Designing a nanobody against a Eubacterium protein phosphatase 2C

How does a binder grip a surface where positive charges lie among greasy side chains? This site on protein phosphatase 2C from Eubacterium spans a lysine-rich helix and neighbouring strands. Covering its nonpolar groups releases water, but covering a charge without supplying a partner is costly.

Target sequence: MDSVKITYDSITDIGKRKNNEDRLLCIHKERDKGTFAVFAVADGVGGRPRGENASTIVMNEVKLWAKKMFYQSEEDTIDPLKELQRLIKCANTHVFNYGVKNGIHPGSTLTMLLFYDSAIYLAHVGDSVAYQIENGFSYKISDDHIGYRGKKKGLTSCIGTREKVNVIQTRKLKANLPTVFFIGSDGIFNTLQINRYIEPLMNEKKGVLSEIVKNIRAEGETDNATGIVIKVRKNGQ

Starting nanobody: QVQLQESGGGLVQPGGSLRLSCAASGTVSVILPDGWYRQAPGKERELVASINYSGSTKYAESVEGRFTISRDNVKNTLYLQMNSLKPEDTAMYYCRDDLDDSWGQGTQVTVSS

The two are predicted to dock like this:
């Protein structure tokens, strides 16, 4: 089992909005059994009064959960897919209860990568996006939880607006190293032509995230835009 | 870059009380501080109190029964209530998010007659 090297970068840009309702988390540590890492984006939805409160609650749950996963004994048997499902269900309960307590219906998306015991896992709810870039090709690895009523787009799953999350995508990922993951809120991806960025993302070109944000703003994107790019390679490469 | 900010330190007489606060300010990157550390002049930084993911607390033997750590997970704020302060508690107090290895700038606590 080869050790891996992880490098990453992130960006957030408020755009034309009054508040940034996106949250991000980047954790990268080493354990005896391999790399422990969490990369997550949460996009607050459901408007008034406080979408940032929902995404904050979700990401606080992710952070507390990450602390739990990191500090647990390495002798414990843990199923990361089950734990990711439990995390999202717990986060949903907390956002839902916050909404009931305050007479509102806030919600949040979550797109998350977990590096745990030499494996990589995706957890995803909502309309944020995750790509895997490998061997010159991009693969959208997140399912769109989006539905249409005529031309009107809406979320078919999000965290906190209902007592139970409708759909939770969790999956163990396959990777041939080197590989790149690119995750972000819909502000990054609404106007993004991913194929234009395959080479600079794979090559870790300095300032690629800033260039992406500049270009999406030039295309008229006004929403909060948050993204994380992660390159994974064999150690010594 | 996310910053932790401590507050609530100061000069106090022996037997007095102080309440320290630590918050992560104005950031999209989430920080949840979980520990208080202190460093007296000429000494190594030492753990004072911590609170883990489940809310369980740990205290240095020298402060147990006198100090109480608590956390507000909505405001992402960590607190240290310090009662029955002694001259030996004089130090710069730091908060930390252990998983991020993020530190605050510190707040001075001085216990002196």
């Amino acid at each position: 089992m080869d050790s891996v090297k992880i490098t990453y970068d992130s960006i957030t840009d408020i755009g034309k909005r009054k508040n940034n309702e996106d949250r991000l988390l980047c954790i990268h540590k080493e354990r005896d059994k391999g790399t422990f890492a969490v990369f997550a984006v949460a996009d607050g939805v459901g408007g008034r009064p406080r979408g940032e409160n929902a995404s904050t609650i979700v990401m606080n749950e992710v952070k507390l959960w990450a602390k739990k996963m990191f500090y647990q004994s390495e002798e414990d048997t843990i199923d990361p897919l089950k734990e990711l499902q439990r995390l999202i269900k717990c986060a949903n309960t907390h956002v839902f209860n916050y909404g009931v307590k305050n007479g509102i219906h806030p919600g949040s998306t979550l797109t998350m990568l977990l590096f745990y015991d030499s494996a990589i896992y995706l957890a995803h709810v909502g309309d944020s996006v995750a790509y895997q870039i490998e061997n010159g090709f991009s693969y959208k690895i997140s399912d769109d939880h989006i539905g249409y009523r005529g031309k009107k787009k809406g979320l078919t799953s999000c965290i906190g607006t209902r007592e139970k999350v409708n759909v939770i995508q969790t999956r163990k990922l396959k990777a041939n190293l080197p590989t790149v993951f690119f995750i972000g809120s819909d502000g990054i991806f609404n106007t993004l032509q991913i194929n234009r960025y395959i080479e600079p993302l794979m090559n870790e070109k300095k300032g690629v995230l800033s260039e992406i944000v500049k270009n999406i703003r030039a295309e008229g994107e006004t929403d909060n835009a948050t993204g994380i790019v992660i390159k994974v390679r064999k150690n010594g490469q | 870059q996310v910053q932790l900010q401590e507050s609530g330190g100061g000069l106090v007489q022996p037997g007095g009380s102080l309440r320290l606060s630590c918050a992560a300010s104005g950031t999209v990157s989430v920080i949840l501080p979980d520990g208080w550390y202190r460093q007296a002049p000429g000494k190594e930084r030492e753990l004072v109190a911590s609170i883990n993911y489940s809310g369980s607390t740990k205290y240095a033997e020298s402060v147990e029964g006198r100090f109480t750590i608590s956390r507000d997970n909505v405001k992402n704020t960590l607190y240290l209530q310090m009662n029955s302060l002694k001259p030996e508690d004089t130090a710069m107090y730091y908060c930390r998010d252990d998983l991020d290895d993020s530190w605050g700038q510190g707040t001075q606590v001085t216990v002196s007659s």

All structures and binding changes here come from computational prediction, not measurement. Numbering runs sequentially along each chain rather than by an antibody scheme, and residues are the nanobody's unless marked as the target's. Each variant is made from the parent, the best design so far.

1. Q: P33 in CDR1 has no steady contact, while D100 in CDR3 forms a salt bridge with target K63. Is the nanobody predicted to bind better with P33→A/D100→L? A: No, it is predicted to bind worse. L100 rests against target K63 without pairing its charge, and framework N76 loses a hydrogen bond to target N60. Either swap could be responsible.

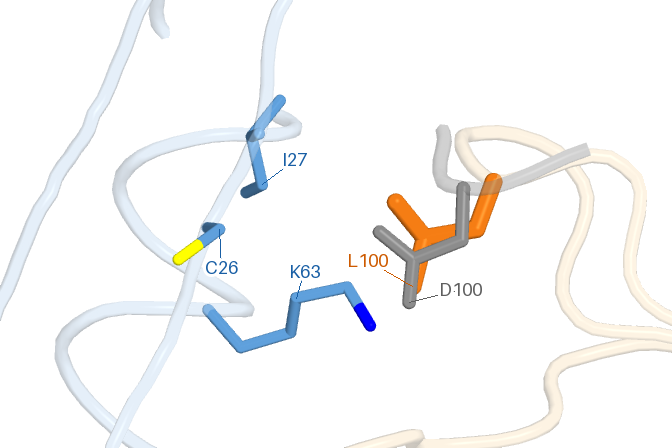
D100→L near target I27 and K63, with the old side chain gray, the new one orange and target residues blue. Here and below, any dashes link polar atoms that lie close in one sampled model; a bond that most other predictions lack is treated as absent in the text.

2. Q: T27 in CDR1 grazes target R23, and D98 in CDR3 hydrogen-bonds to target Y71. Would ordering T27→W/D98→V be expected to give me a better binder? A: No, a far worse one is predicted. W27 lies against target N20 and R23, while V98 meets target Y71 without the bond. Nonpolar contact may be a poor substitute here.

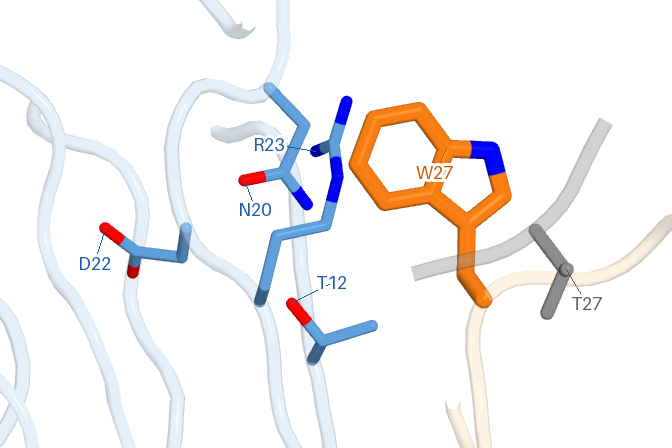
T27→W beside target N20 and R23.

3. Q: L99 in CDR3 nestles among target I27, K29, A66, K67 and F70, and D100 pairs with target K63. Does L99→Q/D100→P raise, lower or preserve modelled binding? A: It roughly preserves predicted binding. Q99 packs less widely and P100 cannot form the salt bridge, but D98 now pairs with target K67, which may compensate. The parent stays.

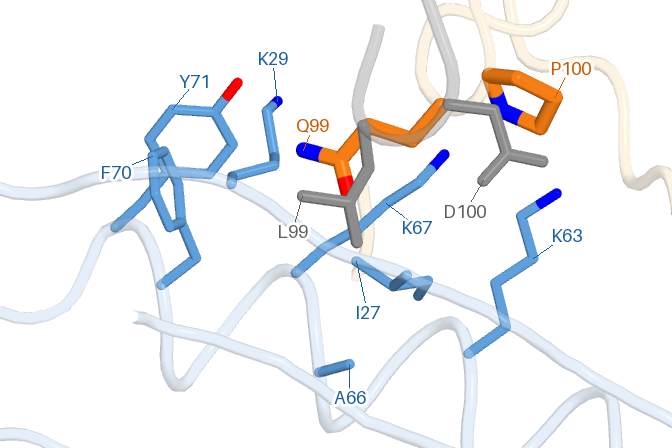
L99→Q/D100→P among target I27, K29, K63, K67 and F70.

4. Q: V28 in CDR1 touches target T12, N20, R23 and L24, and Y53 in CDR2 leans on target K67 and K68. Up, down or flat: where does V28→H/Y53→M take computed binding? A: Sharply down, in the prediction. The nanobody cannot be placed reliably, so no contacts explain the drop.

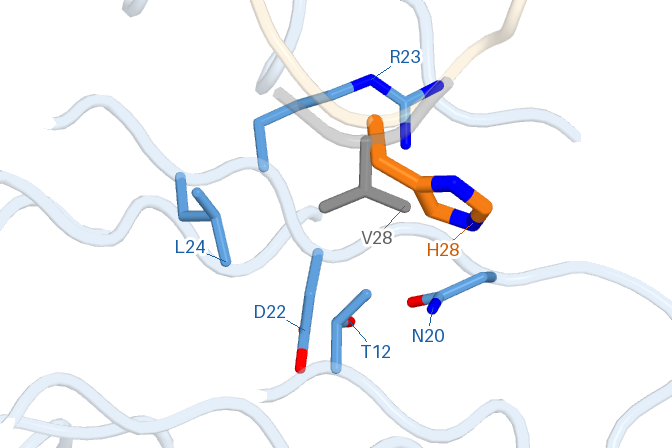
V28→H near target T12, N20, R23 and L24.

5. Q: Y53 lies along target K67 and K68, and D98 bonds to target Y71. How would Y53→H/D98→Y change the interaction? A: It is expected to weaken it. H53 keeps only target K68, while Y98 meets target F70 and K29. R96 ends up near target K29, so charge repulsion may contribute.

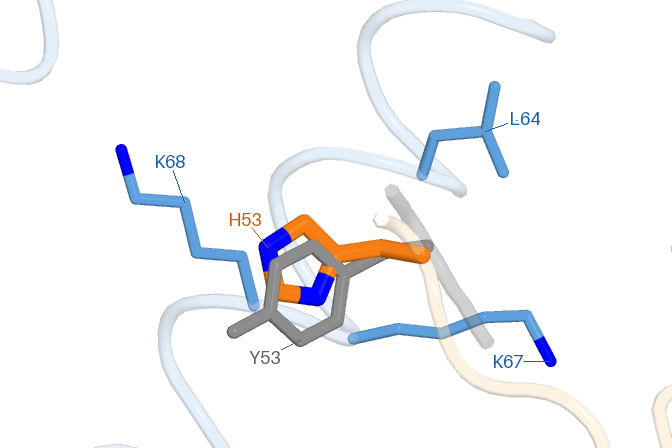
Y53→H beside target L64, K67 and K68.

6. Q: V28 sits against target T12, N20, R23 and L24, while S29 only brushes that leucine. Is weaker binding predicted for V28→G/S29→Y? A: No, comparable binding is expected, and the parent stays. G28 loses the packing but keeps a backbone hydrogen bond to target L24. Y29 covers that leucine and hydrogen-bonds to target S10, plausibly offsetting the loss.

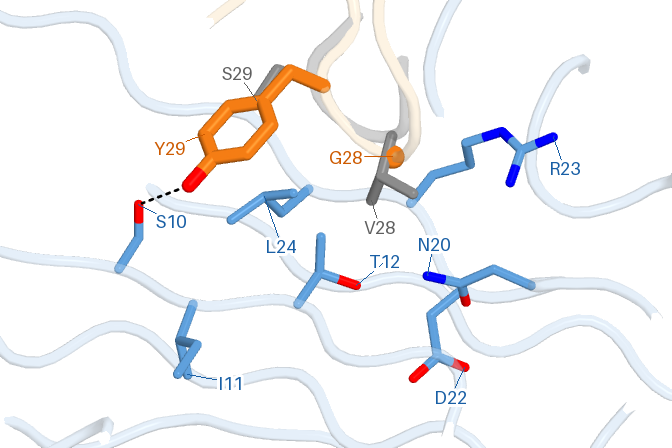
V28→G/S29→Y near target S10, T12, N20 and L24.

7. Q: S29 and I31 make only glancing contact with target L24 and K63, respectively. Is the nanobody expected to bind better with S29→Y/I31→V? A: Yes, predicted binding improves, and this becomes the parent. Y29 again engages target S10 and L24, now with V28 intact, while V31 stays marginal. The tyrosine is the likelier contributor, though it is not tested alone.

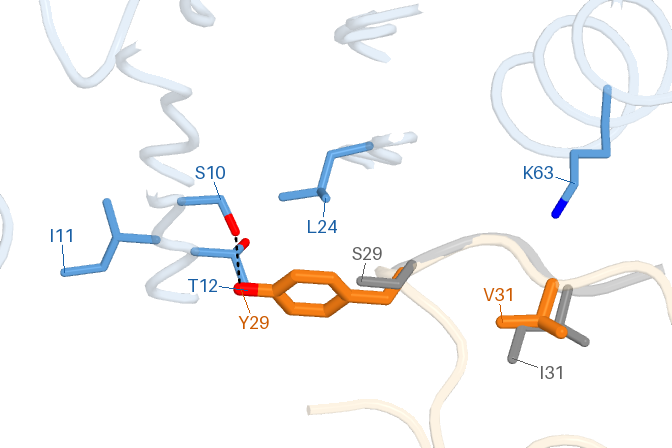
S29→Y/I31→V with target S10, L24 and K63.

8. Q: V31 skims target K63, and L32 rests on target K63, L64 and K67. Would ordering V31→P/L32→I give me a better predicted binder? A: No, a much worse one is expected. I32 keeps the leucine's contacts, but Y29 loses its bond to target S10, and V28 and V30 shed some packing. Proline and the β-branched isoleucine may constrain CDR1 unfavorably.

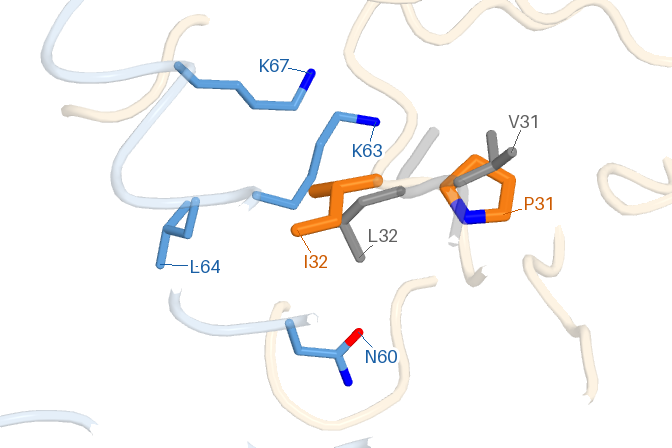
V31→P/L32→I against target K63, L64 and K67.

9. Q: T27 has a backbone hydrogen bond to target R23, and D97 in CDR3 bridges target K63 and K67. Does T27→E/D97→T raise, lower or preserve computed binding? A: It greatly lowers predicted binding, leaving no trustworthy arrangement of the complex. Removing the acid between two lysines is a plausible but unproven cause.

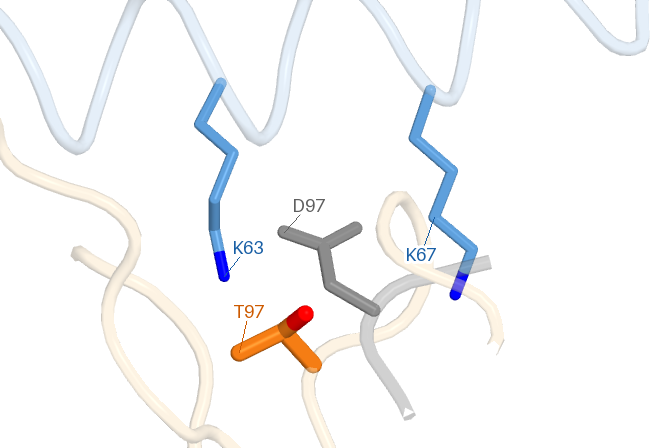
D97→T near target K63 and K67.

10. Q: T27 bonds to target R23, and V28 contacts target T12, N20, R23 and L24. Is predicted binding up, down or flat with T27→K/V28→N? A: Down, as modelled. K27 finds no steady partner, and N28 trades most packing for hydrogen bonds to the backbone of target N20 and D22. Target R23 may repel the lysine, and the amide's bonds may not repay its loss of water.

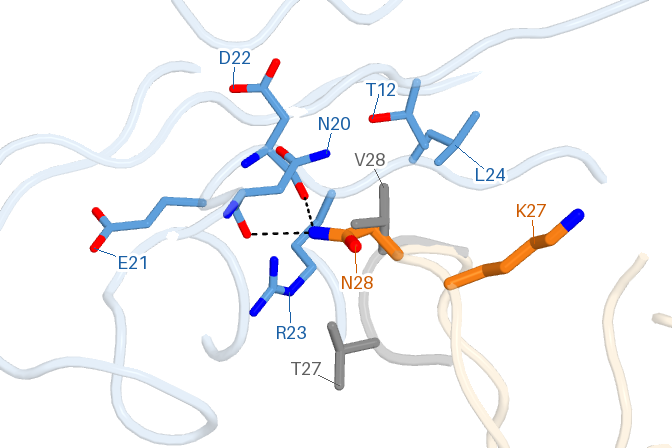
T27→K/V28→N around target N20, D22, R23 and L24.

11. Q: D97 pairs with target K63 and K67, and L99 contacts target I27, K29, A66, K67 and F70. How would D97→E/L99→I change the interaction? A: It is predicted to strengthen it, and both swaps carry forward. E97 keeps both salt bridges and also packs against the two lysines. I99 gives up target A66 but makes a backbone hydrogen bond to target K29. Longer reach, altered branching or both may help.

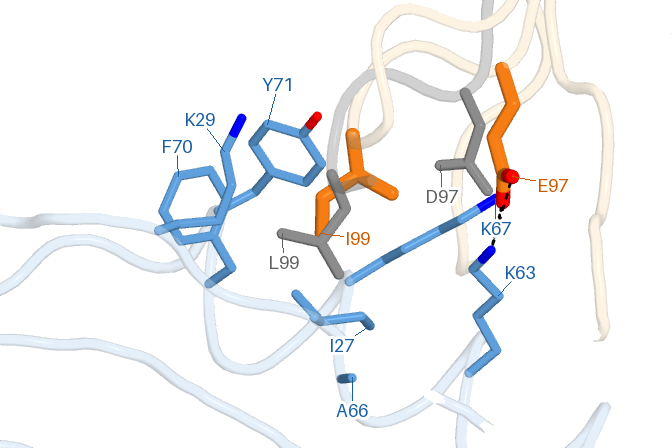
D97→E/L99→I among target K29, K63, K67 and F70.

12. Q: Y29 engages target S10 and L24, and I99 lies against target I27, K29, K67 and F70. Is Y29→F/I99→L expected to bind less well than the parent? A: Yes, it is predicted to bind far less well. F29 still covers target L24 but lacks the hydroxyl that bonds to target S10. L99 keeps the same partners, although E97 loses its packing against target K63. The missing hydroxyl is a natural suspect, but leucine's shape may also matter.

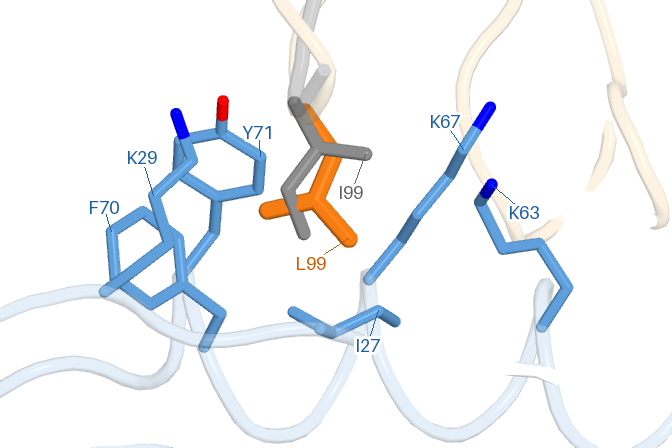
I99→L beside target I27, K29, K67 and F70.

13. Q: Y53 now touches target L64, K67 and K68, and I99 touches target I27, K29, K67 and F70. Is the nanobody predicted to bind better with Y53→E/I99→Y? A: No, computed binding is far worse. E53 retains its neighbours, but Y99 loses target F70 and the backbone bond to target K29. L32 also loses its bond to target K67. The ring may be too bulky for this spot.

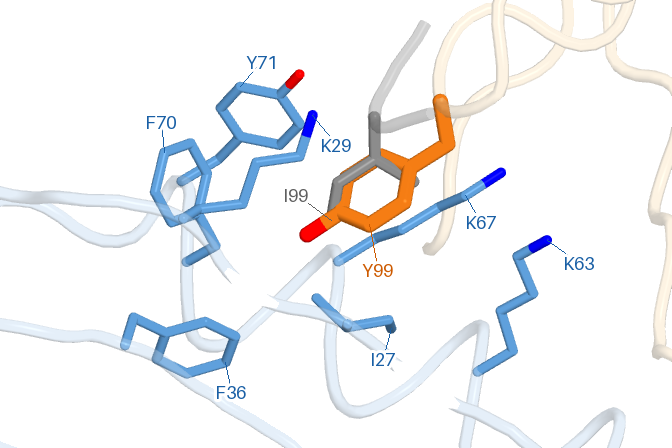
I99→Y near target I27, K29, K67 and F70.

14. Q: T27 has a backbone bond to target R23, while D101 in CDR3 has no lasting contact. Would ordering T27→D/D101→E be expected to give me a better binder? A: Yes, a better one is predicted, and it becomes the parent. D27 adds packing and a salt bridge with target R23, E101 pairs with target K29, and I99 gains target Y71. Matching two more positive charges probably helps, though their shares are unknown.

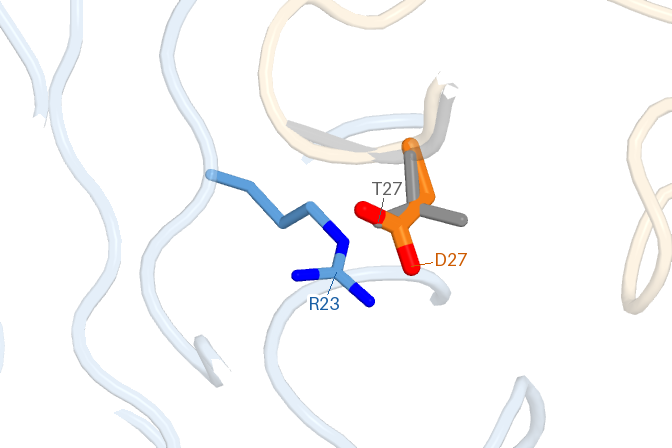
T27→D beside target R23.

15. Q: D27 pairs with target R23, and D98 hydrogen-bonds to target Y71. Does D27→N/D98→F raise, lower or preserve modelled binding? A: It lowers predicted binding steeply. The complex is too uncertain to read contacts from, but removing two acids probably suits this basic surface poorly.

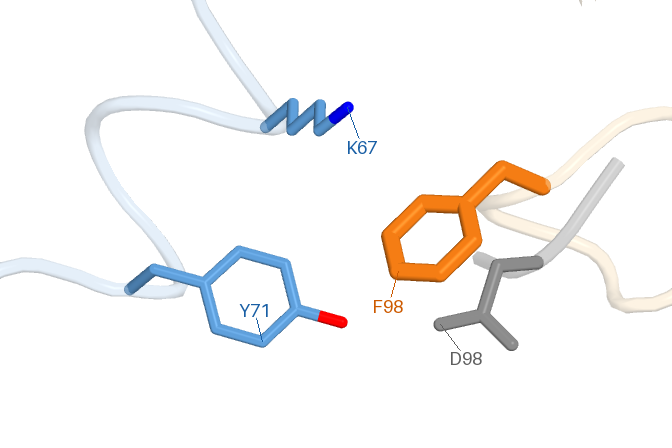
D98→F near target K67 and Y71.

16. Q: D27 pairs with target R23, and I99 contacts target I27, K29, K67, F70 and Y71. Is computed binding up, down or flat with D27→G/I99→L? A: Down, by prediction. G27 keeps only the backbone bond, and L99 still bonds to target Y71 but no longer packs against it. Both losses may count.

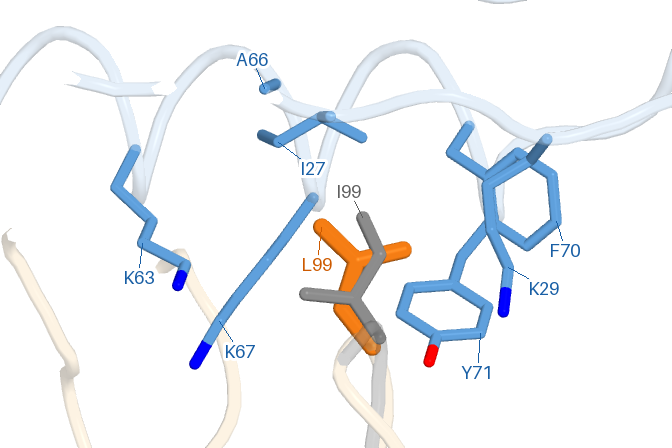
I99→L among target I27, K29, F70 and Y71.

The best design is variant 14, which carries T27→D/S29→Y/I31→V/D97→E/L99→I/D101→E. It has a confidently modelled interface and is predicted to bind far better than the start.

Final sequence: QVQLQESGGGLVQPGGSLRLSCAASGDVYVVLPDGWYRQAPGKERELVASINYSGSTKYAESVEGRFTISRDNVKNTLYLQMNSLKPEDTAMYYCREDIDESWGQGTQVTVSS

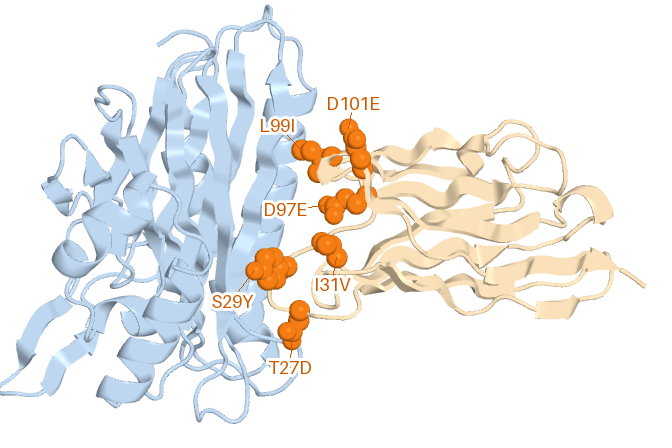
The final complex, with the target pale blue, the nanobody pale orange and side chains that differ from the start as orange spheres.

The predictions favor a binder that pairs this target's positive charges with acids: D27 with target R23, D34 and E97 with target K67, E97 and D100 with target K63, and E101 with target K29. Between the charges they favor aliphatic side chains, with V28 and V30 bonding through their backbones to target L24, L32 on the helix, and I99 beside target I27 and F70. Y29 suits target S10 and L24 by offering both a hydroxyl and a ring, Y53 covers target K67 and K68, and D98 gives target Y71 a hydrogen-bond partner.

Because the swaps come in pairs, the cautions are tentative. The predictions disfavor removing the acids at binder positions 27, 97 and 98, placing a polar residue at 28, dropping the hydroxyl at 29, putting proline at 31, replacing Y53, or fitting a large ring at 99.